Review of an antibody Fv designed against a Pseudomonadota carrier domain

The starting design was an antibody Fv that sat across loops and helices of a carrier domain-containing protein from Pseudomonadota. Nothing was measured: all structures and outcomes here are computed predictions. Residues are numbered sequentially along each chain, not by an antibody scheme.

Target, possibly one domain of the full protein: MGDTEISLATLWAELLNVDRVGRHDHFFELGGHSLLAVSLIGRLRQEGIDANVKALFEQPTLWEYAEITERMEMVL

Starting design: VH: QVQLQETGGGLVQPGASMKLSCKASGFSIGEHMIYWVRQRPGQGLEWVAWISSKESGTDYNDKVKGRATITRDTSSNTAYLQMSSLTSEDTAVYYCARGPGMLKYWGQGTTVTVSS VL: DIVLTQTPLTLPVSPGQRATISCRASQSLLIEDLYMLQWYQQKPGQPPKLLVYWADDLASGVPARFSGSGSGTDFTLTIHPVEPEDFATYFCQQSLNYGPTFGGGTKLEIK

Predicted starting complex, target first:
């Protein structure tokens, strides 16, 4: 699990109130509804990642979303 | 060929309990969010409960909180809804459905009738 | 709770005509650029069948004569042309949170 996946797994676990998130776990199947997705996106944007909810709906597993967020990452 | 099949309905007396089963085939029930939704005679649809994938959470409609429990047994690929203290307002067809959010896959339903 | 109000309660139409069914939400269903609203068809003795998700995306296998539209709090399901197999009850459903609520239903009847 790469550094991006580990960071996302920690954030997902916090937002979803679960002990851990594995790389094949699905955000919405874990109980992550649309309002929690907005919270996730807000946290990612605070760290400079231009994320959106639609991308999470399209690639909702941890590893898939980690790859997307790596491509969206802003390097300053 | 995702399929869901409810069983366990029937005639029950007020104050009794019931346990409904939702058998899944074509997918692992532990990997998906499962909902129970009911429909009273001649009325619309009402969410009852959901259980998230990987045993991470459950939630219930306020009308059934305190007397309903949703569970899952991955070895039998089956989800369950237990309800106690049944009243005539619990008379409905009970469906299980696969989430999250939008409900593409539904079972055929099982009818619960609560009467004295 | 998010209340969904459907109109009309009963809609008589003839095959070949256009049917328009409305669903109004008690609050906005917008999440970024998506509206968290679904439409279902239900025939007697059968479970609901998903037709439309996110207000305007057609579910797989649903005929193109079905379409969804709307924004904010006001949504419509349109069937054109109505076919004999379309006479059924239609429900809207919100997925803004996972305590979903459903509209009261619109029964599409043969005129």

VH covered the stretch around target E29. VH H32, M33 and S53 hydrogen-bonded to that residue, and VH P100 lay against it and target F28. VH S52, K54 and S56 gathered around target L30, with VH K54 also forming a salt bridge to target D25.

VL covered a more helical surface. VL I31 rested on target S34, V38 and V53, while VL L34, M36 and W54 surrounded target F57. VL E32 paired with target R45, and VL Y98 lay along target G31, G32 and H33. Each variant was made from the current lead, the best design so far, beginning with this one.

With the starting design as the baseline, VL L34Q lowered predicted affinity for the target. The leucine, in CDR-L1, had rested against target K54 and F57. The variant could not be placed reliably, so its contacts are unknown, but a polar amide is plausibly a poor partner for a phenyl ring.

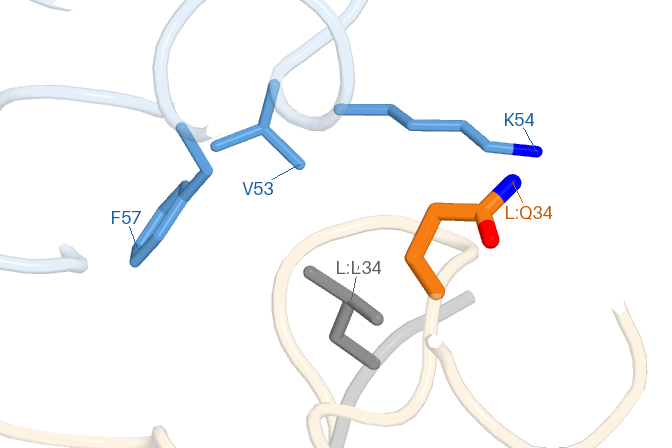
VL L34Q beside target V53, K54 and F57, with the old side chain gray, the new one orange and target residues blue. The close-ups each come from a single predicted structure, whose polar contacts are dashed; the description keeps to bonds found in a majority of the models.

VL E32V/M36T likely disfavored complex formation. VL E32 had supplied the salt bridge to target R45 and a hydrogen bond to the target V53 backbone, while VL M36 had touched target S34 and F57. No dependable arrangement emerged. Lost charge and shorter reach are both reasonable explanations, and the paired swaps leave them unresolved.

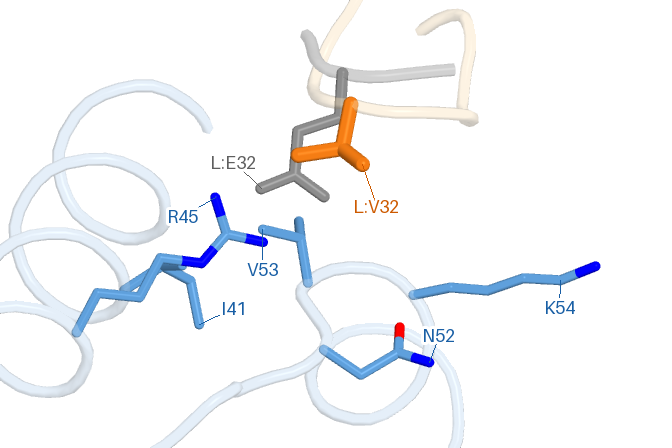
VL E32V with target I41, R45, N52, V53 and K54.

The VH S53K variant was predicted to bind the target worse. This CDR-H2 serine had sat close against target E29, hydrogen-bonding to the backbone there and at target L30. The variant's position was uncertain, but a long lysine may not fit where the two backbones approach so closely.

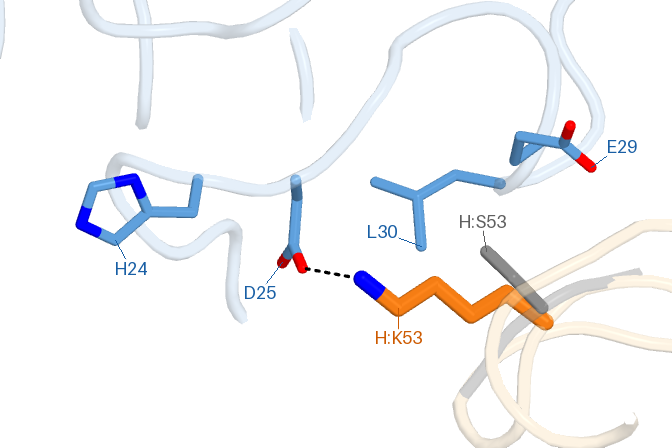
VH S53K with target H24, D25, E29 and L30.

VH M33K: a worse binder in the prediction. The CDR-H1 methionine had lain against target G31 and made a backbone hydrogen bond to target E29. The model gave no trustworthy complex. Lysine is similar in length, so the cost may have come from bringing a charge into a sheltered spot.

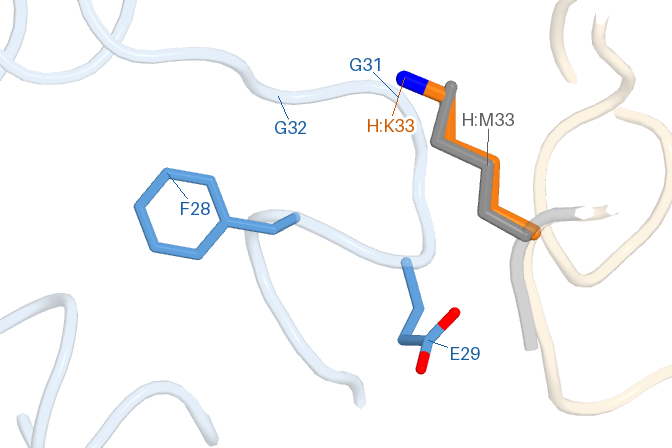
VH M33K with target F28, E29, G31 and G32.

Relative to the current lead, VL I31V/L34K reduced computed affinity. The isoleucine had met target S34, V38 and V53, and the leucine target K54 and F57. New contacts could not be assigned. Valine may have left a gap, or the added lysine may have been repelled by target K54, but neither swap was tried alone.

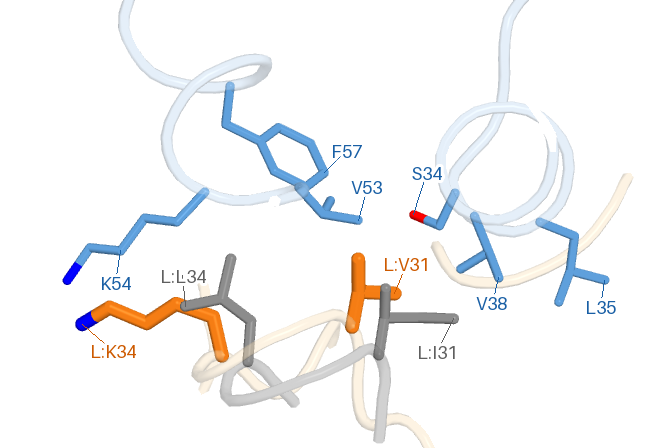
VL I31V/L34K laid onto the earlier design's pose, with target S34, V38, V53, K54 and F57.

VL L96D was expected to disfavor complex formation. This CDR-L3 leucine had only grazed target H33, S34 and L35, yet the variant had no reliable placement. Such light contacts explain little, although a carboxylate would be a poor neighbor for the nonpolar target L35.

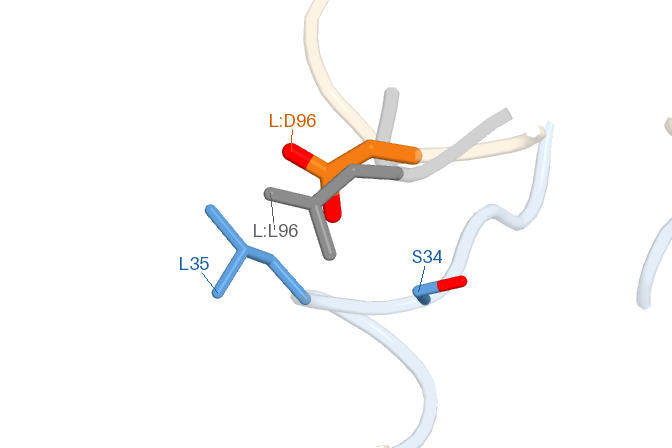
VL L96D with target S34 and L35.

The VL L96F variant bound the target worse in the model, again without a well-defined complex. Phenylalanine kept the position near target L35 hydrophobic, so charge cannot account for both results. Leucine's particular size and shape may matter, either to the target or to its own loop.

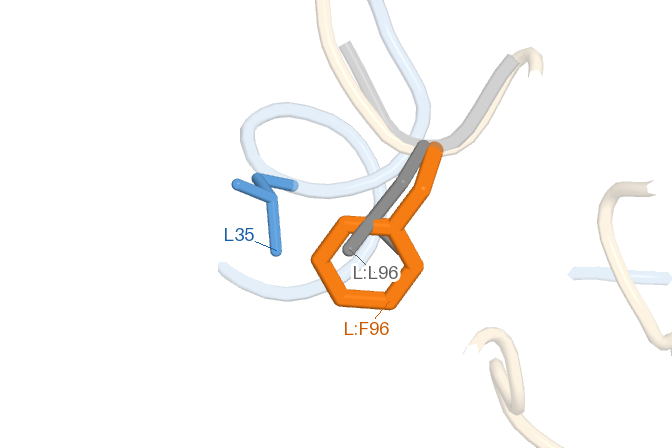
VL L96F laid onto the earlier design's pose, with target L35.

VL L34Y: a weaker predicted binder. Tyrosine could in principle stack on target F57, which the leucine had touched along with target K54, but no convincing arrangement was found. Together with the glutamine result, this suggests a preference for a moderately sized aliphatic side chain.

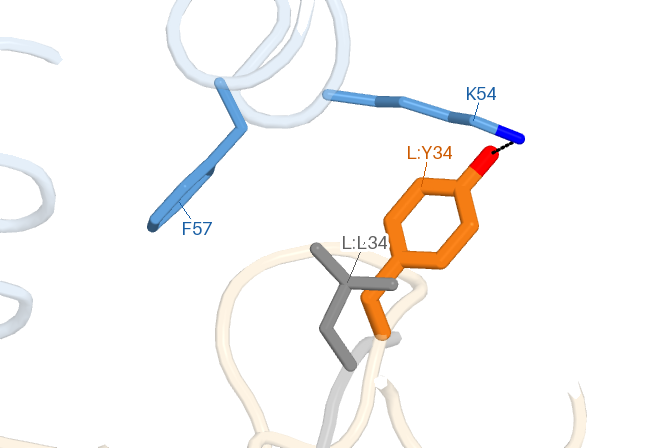
VL L34Y with target K54 and F57.

VL M36L kept predicted affinity at about the baseline. Leucine retained the methionine's contact with target F57 and gave up the one with target S34, while VL Y98 gained contact with target F28, including a hydrogen bond to its backbone. Nonpolar cover for the ring apparently sufficed. The swap was not kept, and the starting design remained the current lead.

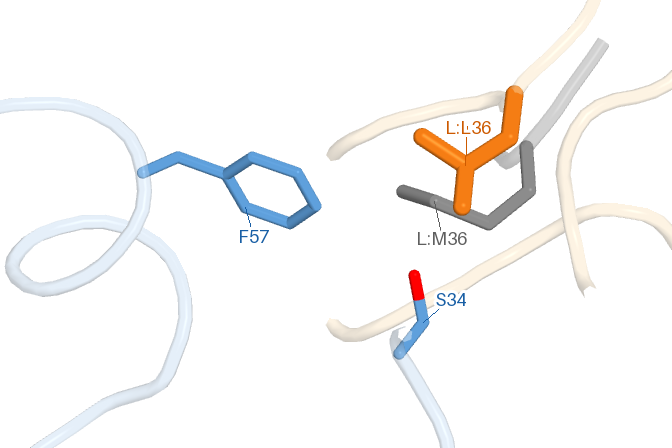
VL M36L with target S34 and F57.

VH S52T/VL N97T likely favored complex formation. VH T52 lay against target L30 as the serine had, and VL T97 settled against target L35, whereas the asparagine had only brushed target H33. Elsewhere, VH M33 came to rest on target E29 and VL Y98 bonded to the target F28 backbone, while VH S53 lost its bond to the target L30 backbone. Threonine's methyl group may suit both neighboring leucines, though neither swap can be credited alone. Both were carried forward.

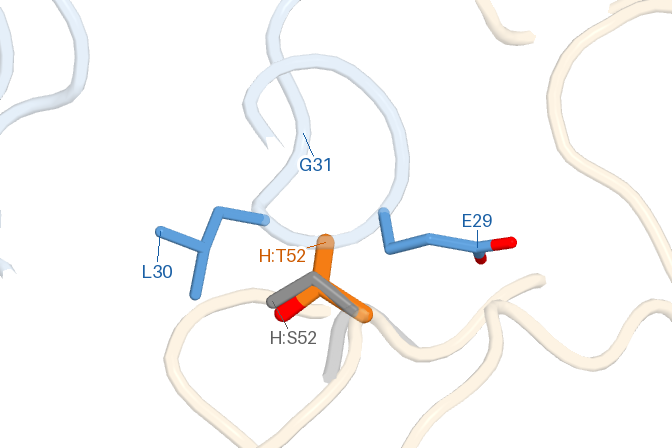
VH S52T with target E29, L30 and G31.

The VL D33Y variant was computed to bind worse than this new lead. The CDR-L1 aspartate had been at the edge of contact with target K54, and tyrosine lay more fully against it. However, VL E32 lost its contact with target N52 and its bond to the target V53 backbone, and VL T97 left target L35. The ring may have displaced its neighbors, and a negative charge near the lysine may also have been useful.

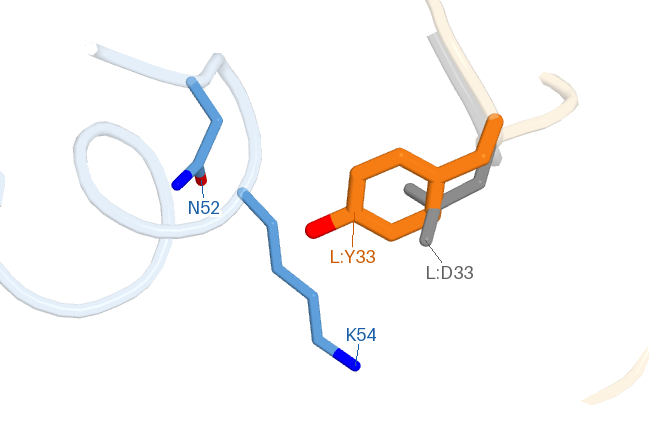
VL D33Y with target N52 and K54.

VL E32F/L34Q: a far worse binder by prediction, with no credible placement. Phenylalanine could not reproduce the glutamate's salt bridge to target R45 or accept a side-chain hydrogen bond, and glutamine replaced the leucine beside target K54 and F57. VL L34Q had already been unfavorable in the starting design. The larger drop here suggests an added cost from VL E32F, although the baselines differed.

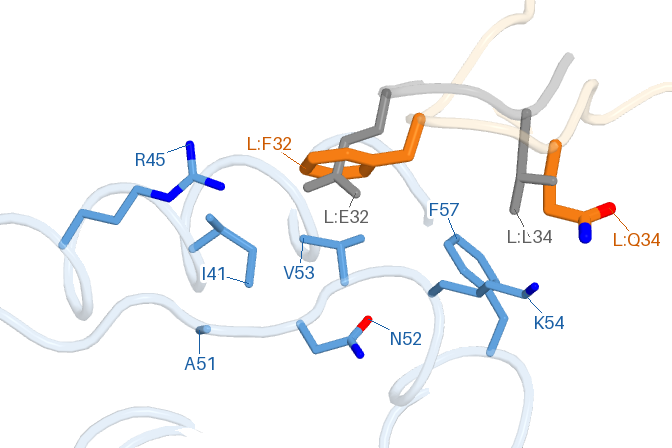
VL E32F/L34Q with target R45, N52, V53, K54 and F57.

Against the current lead, VL Y35N left modelled affinity about where it was. Neither residue at this CDR-L1 position made lasting contact with the target, which probably explains the tolerance. VL I31 lost its contact with target S34 at no evident cost. The swap was not retained.

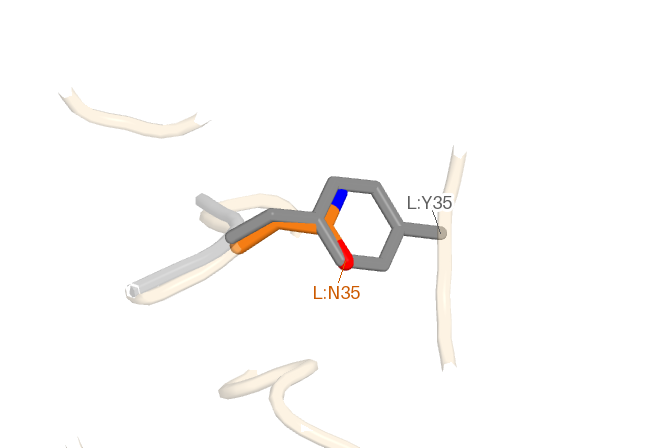
VL Y35N, with no target residue close enough to be drawn.

VH S56T/VL M36D likely hindered complex formation. The serine's hydrogen bond to the target L30 backbone disappeared, and threonine only skimmed target V18. The aspartate hydrogen-bonded to target S34 but no longer reached target F57. Nearby, VL L96 gained backbone hydrogen bonds with target H33 and L35, VH M33 shifted its packing from target E29 to G31, and VL Y98 lost contacts with target F28 and G31. The new polar bonds apparently did not repay these losses, though the blame cannot be divided between the swaps.

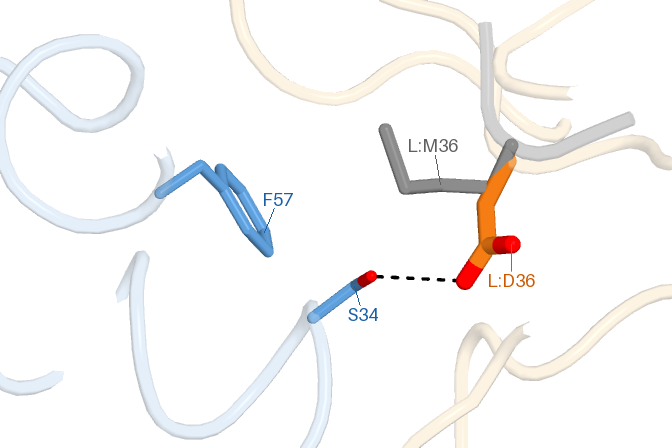
VL M36D with target S34 and F57.

The VH G57K variant was predicted to bind the target better. The CDR-H2 glycine had made no persistent contact, whereas lysine hydrogen-bonded to the backbone of target N17, plausibly extending the interface at its edge. Across the site, VL E32 gained a bond to the target K54 backbone and VL L34 lost touch with that residue. This swap joined the two threonines in the current lead.

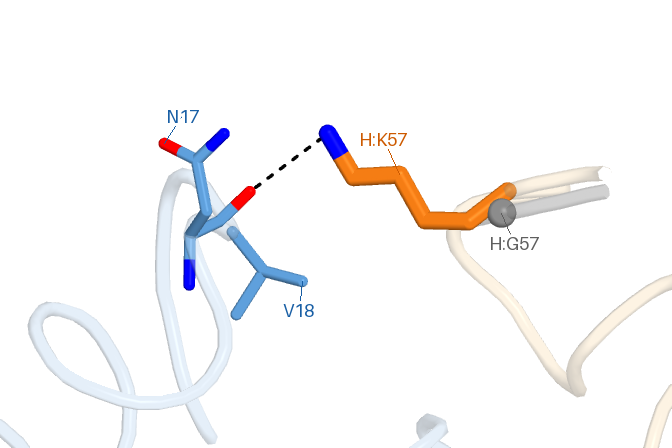
VH G57K with target N17 and V18.

VH E55Y: no clear change in predicted binding. The CDR-H2 glutamate had touched target V18 while sitting near the like charge of target D19. Tyrosine removed that pairing, spread over target V18, R20 and L30, and hydrogen-bonded to the target R20 backbone. These contacts look favorable and do not explain the lack of gain. The glutamate stayed.

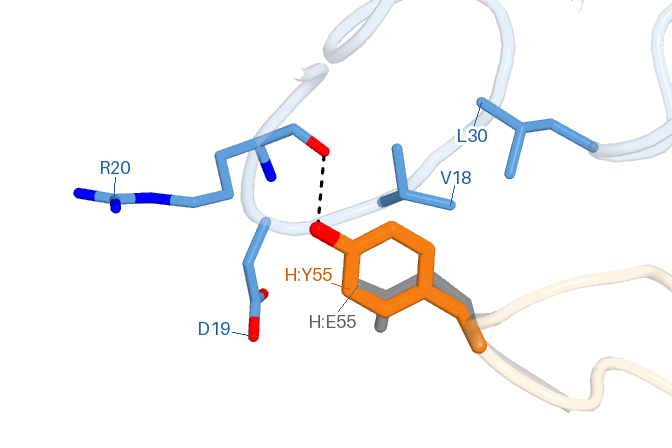
VH E55Y with target V18, D19, R20 and L30.

With the current lead as the baseline, VH S53D sharply lowered predicted affinity. The serine had still been hydrogen-bonded to the target E29 backbone, and the variant could not be positioned with confidence. Repulsion from that glutamate is plausible, but lysine had also fared poorly here, so the underlying need is probably for a small, uncharged residue.

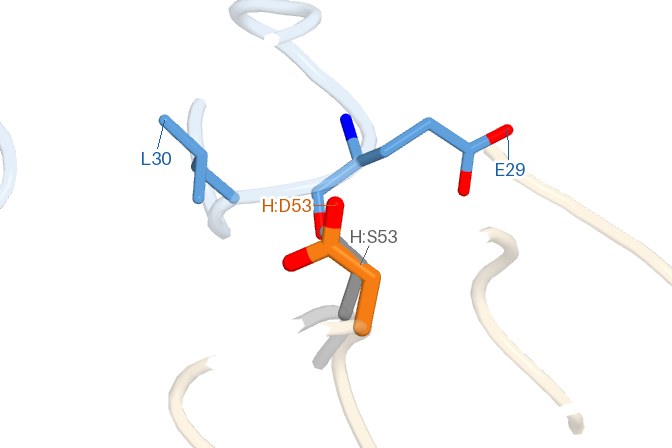
VH S53D with target E29 and L30.

VL Y98N strongly favored complex formation in the model. The CDR-L3 tyrosine had stretched along target G31, G32 and H33, bonding to the backbone at target F28 and G32. Asparagine bonded to the target G31 backbone instead and stayed against target H33, while VL L34 regained contact with target K54. A compact amide may fit this glycine-containing loop more comfortably than a ring, although the contacts alone do not explain so large a gain. The swap was kept.

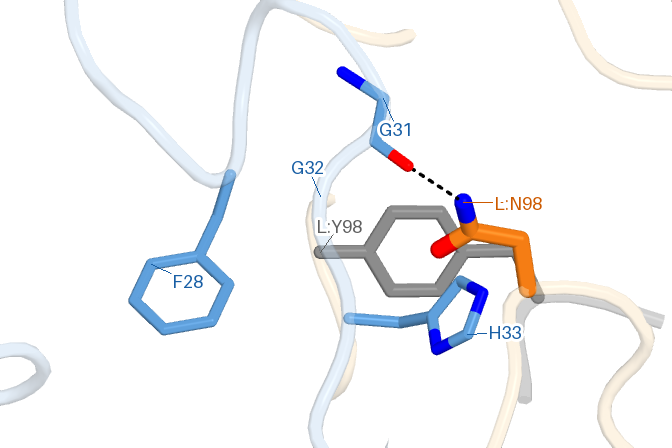
VL Y98N with target F28, G31, G32 and H33.

That variant was the best design overall, carrying VH S52T/G57K and VL N97T/Y98N. It was predicted to bind far better than the starting design, and its interface was modelled with confidence.

Final design: VH: QVQLQETGGGLVQPGASMKLSCKASGFSIGEHMIYWVRQRPGQGLEWVAWITSKESKTDYNDKVKGRATITRDTSSNTAYLQMSSLTSEDTAVYYCARGPGMLKYWGQGTTVTVSS VL: DIVLTQTPLTLPVSPGQRATISCRASQSLLIEDLYMLQWYQQKPGQPPKLLVYWADDLASGVPARFSGSGSGTDFTLTIHPVEPEDFATYFCQQSLTNGPTFGGGTKLEIK

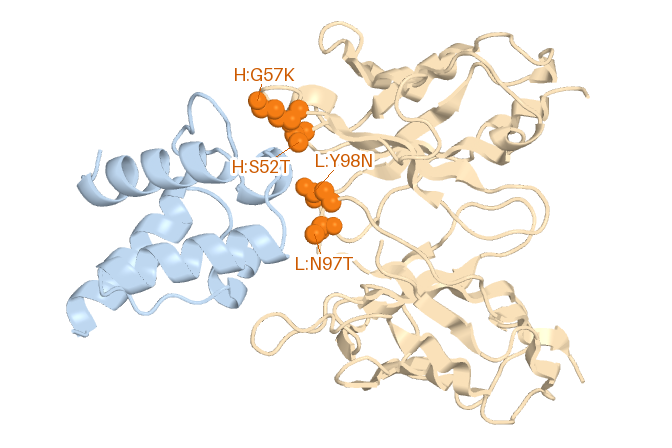
The whole final complex, with the target pale blue, the binder pale orange and side chains that differ from the start as orange spheres.

On the VH side, the predictions favor a close fit around target E29 and L30, carried by VH H32, M33, T52, S53 and P100, with VH K54 paired to target D25. They point to a small neutral residue at VH 53 and to methionine over lysine at VH 33. Lysine was welcome farther out, at VH 57, where it reached the target N17 backbone.

On the VL side, they favor nonpolar cover for target V38, V53 and F57, supplied by VL I31, L34, M36 and W54. Leucine was preferred at VL 34 and 96, and either methionine or leucine served at VL 36. Glutamate appears worth keeping at VL 32, although it was only replaced in paired swaps, and in the final design it bonded to the target V53 backbone without the earlier salt bridge. Beside target G31 to L35, the predictions favor a small amide at VL 98 and threonine at VL 97, the latter supported only together with VH T52.

They argue against either charge at VH 53, polar replacements around target F57, and aromatic bulk at VL 33, 34 or 96. Added contacts did not reliably help. What the predictions favor is side chains sized to their sites, with hydrogen bonds to the target's exposed backbone and its hydrophobic patch kept covered.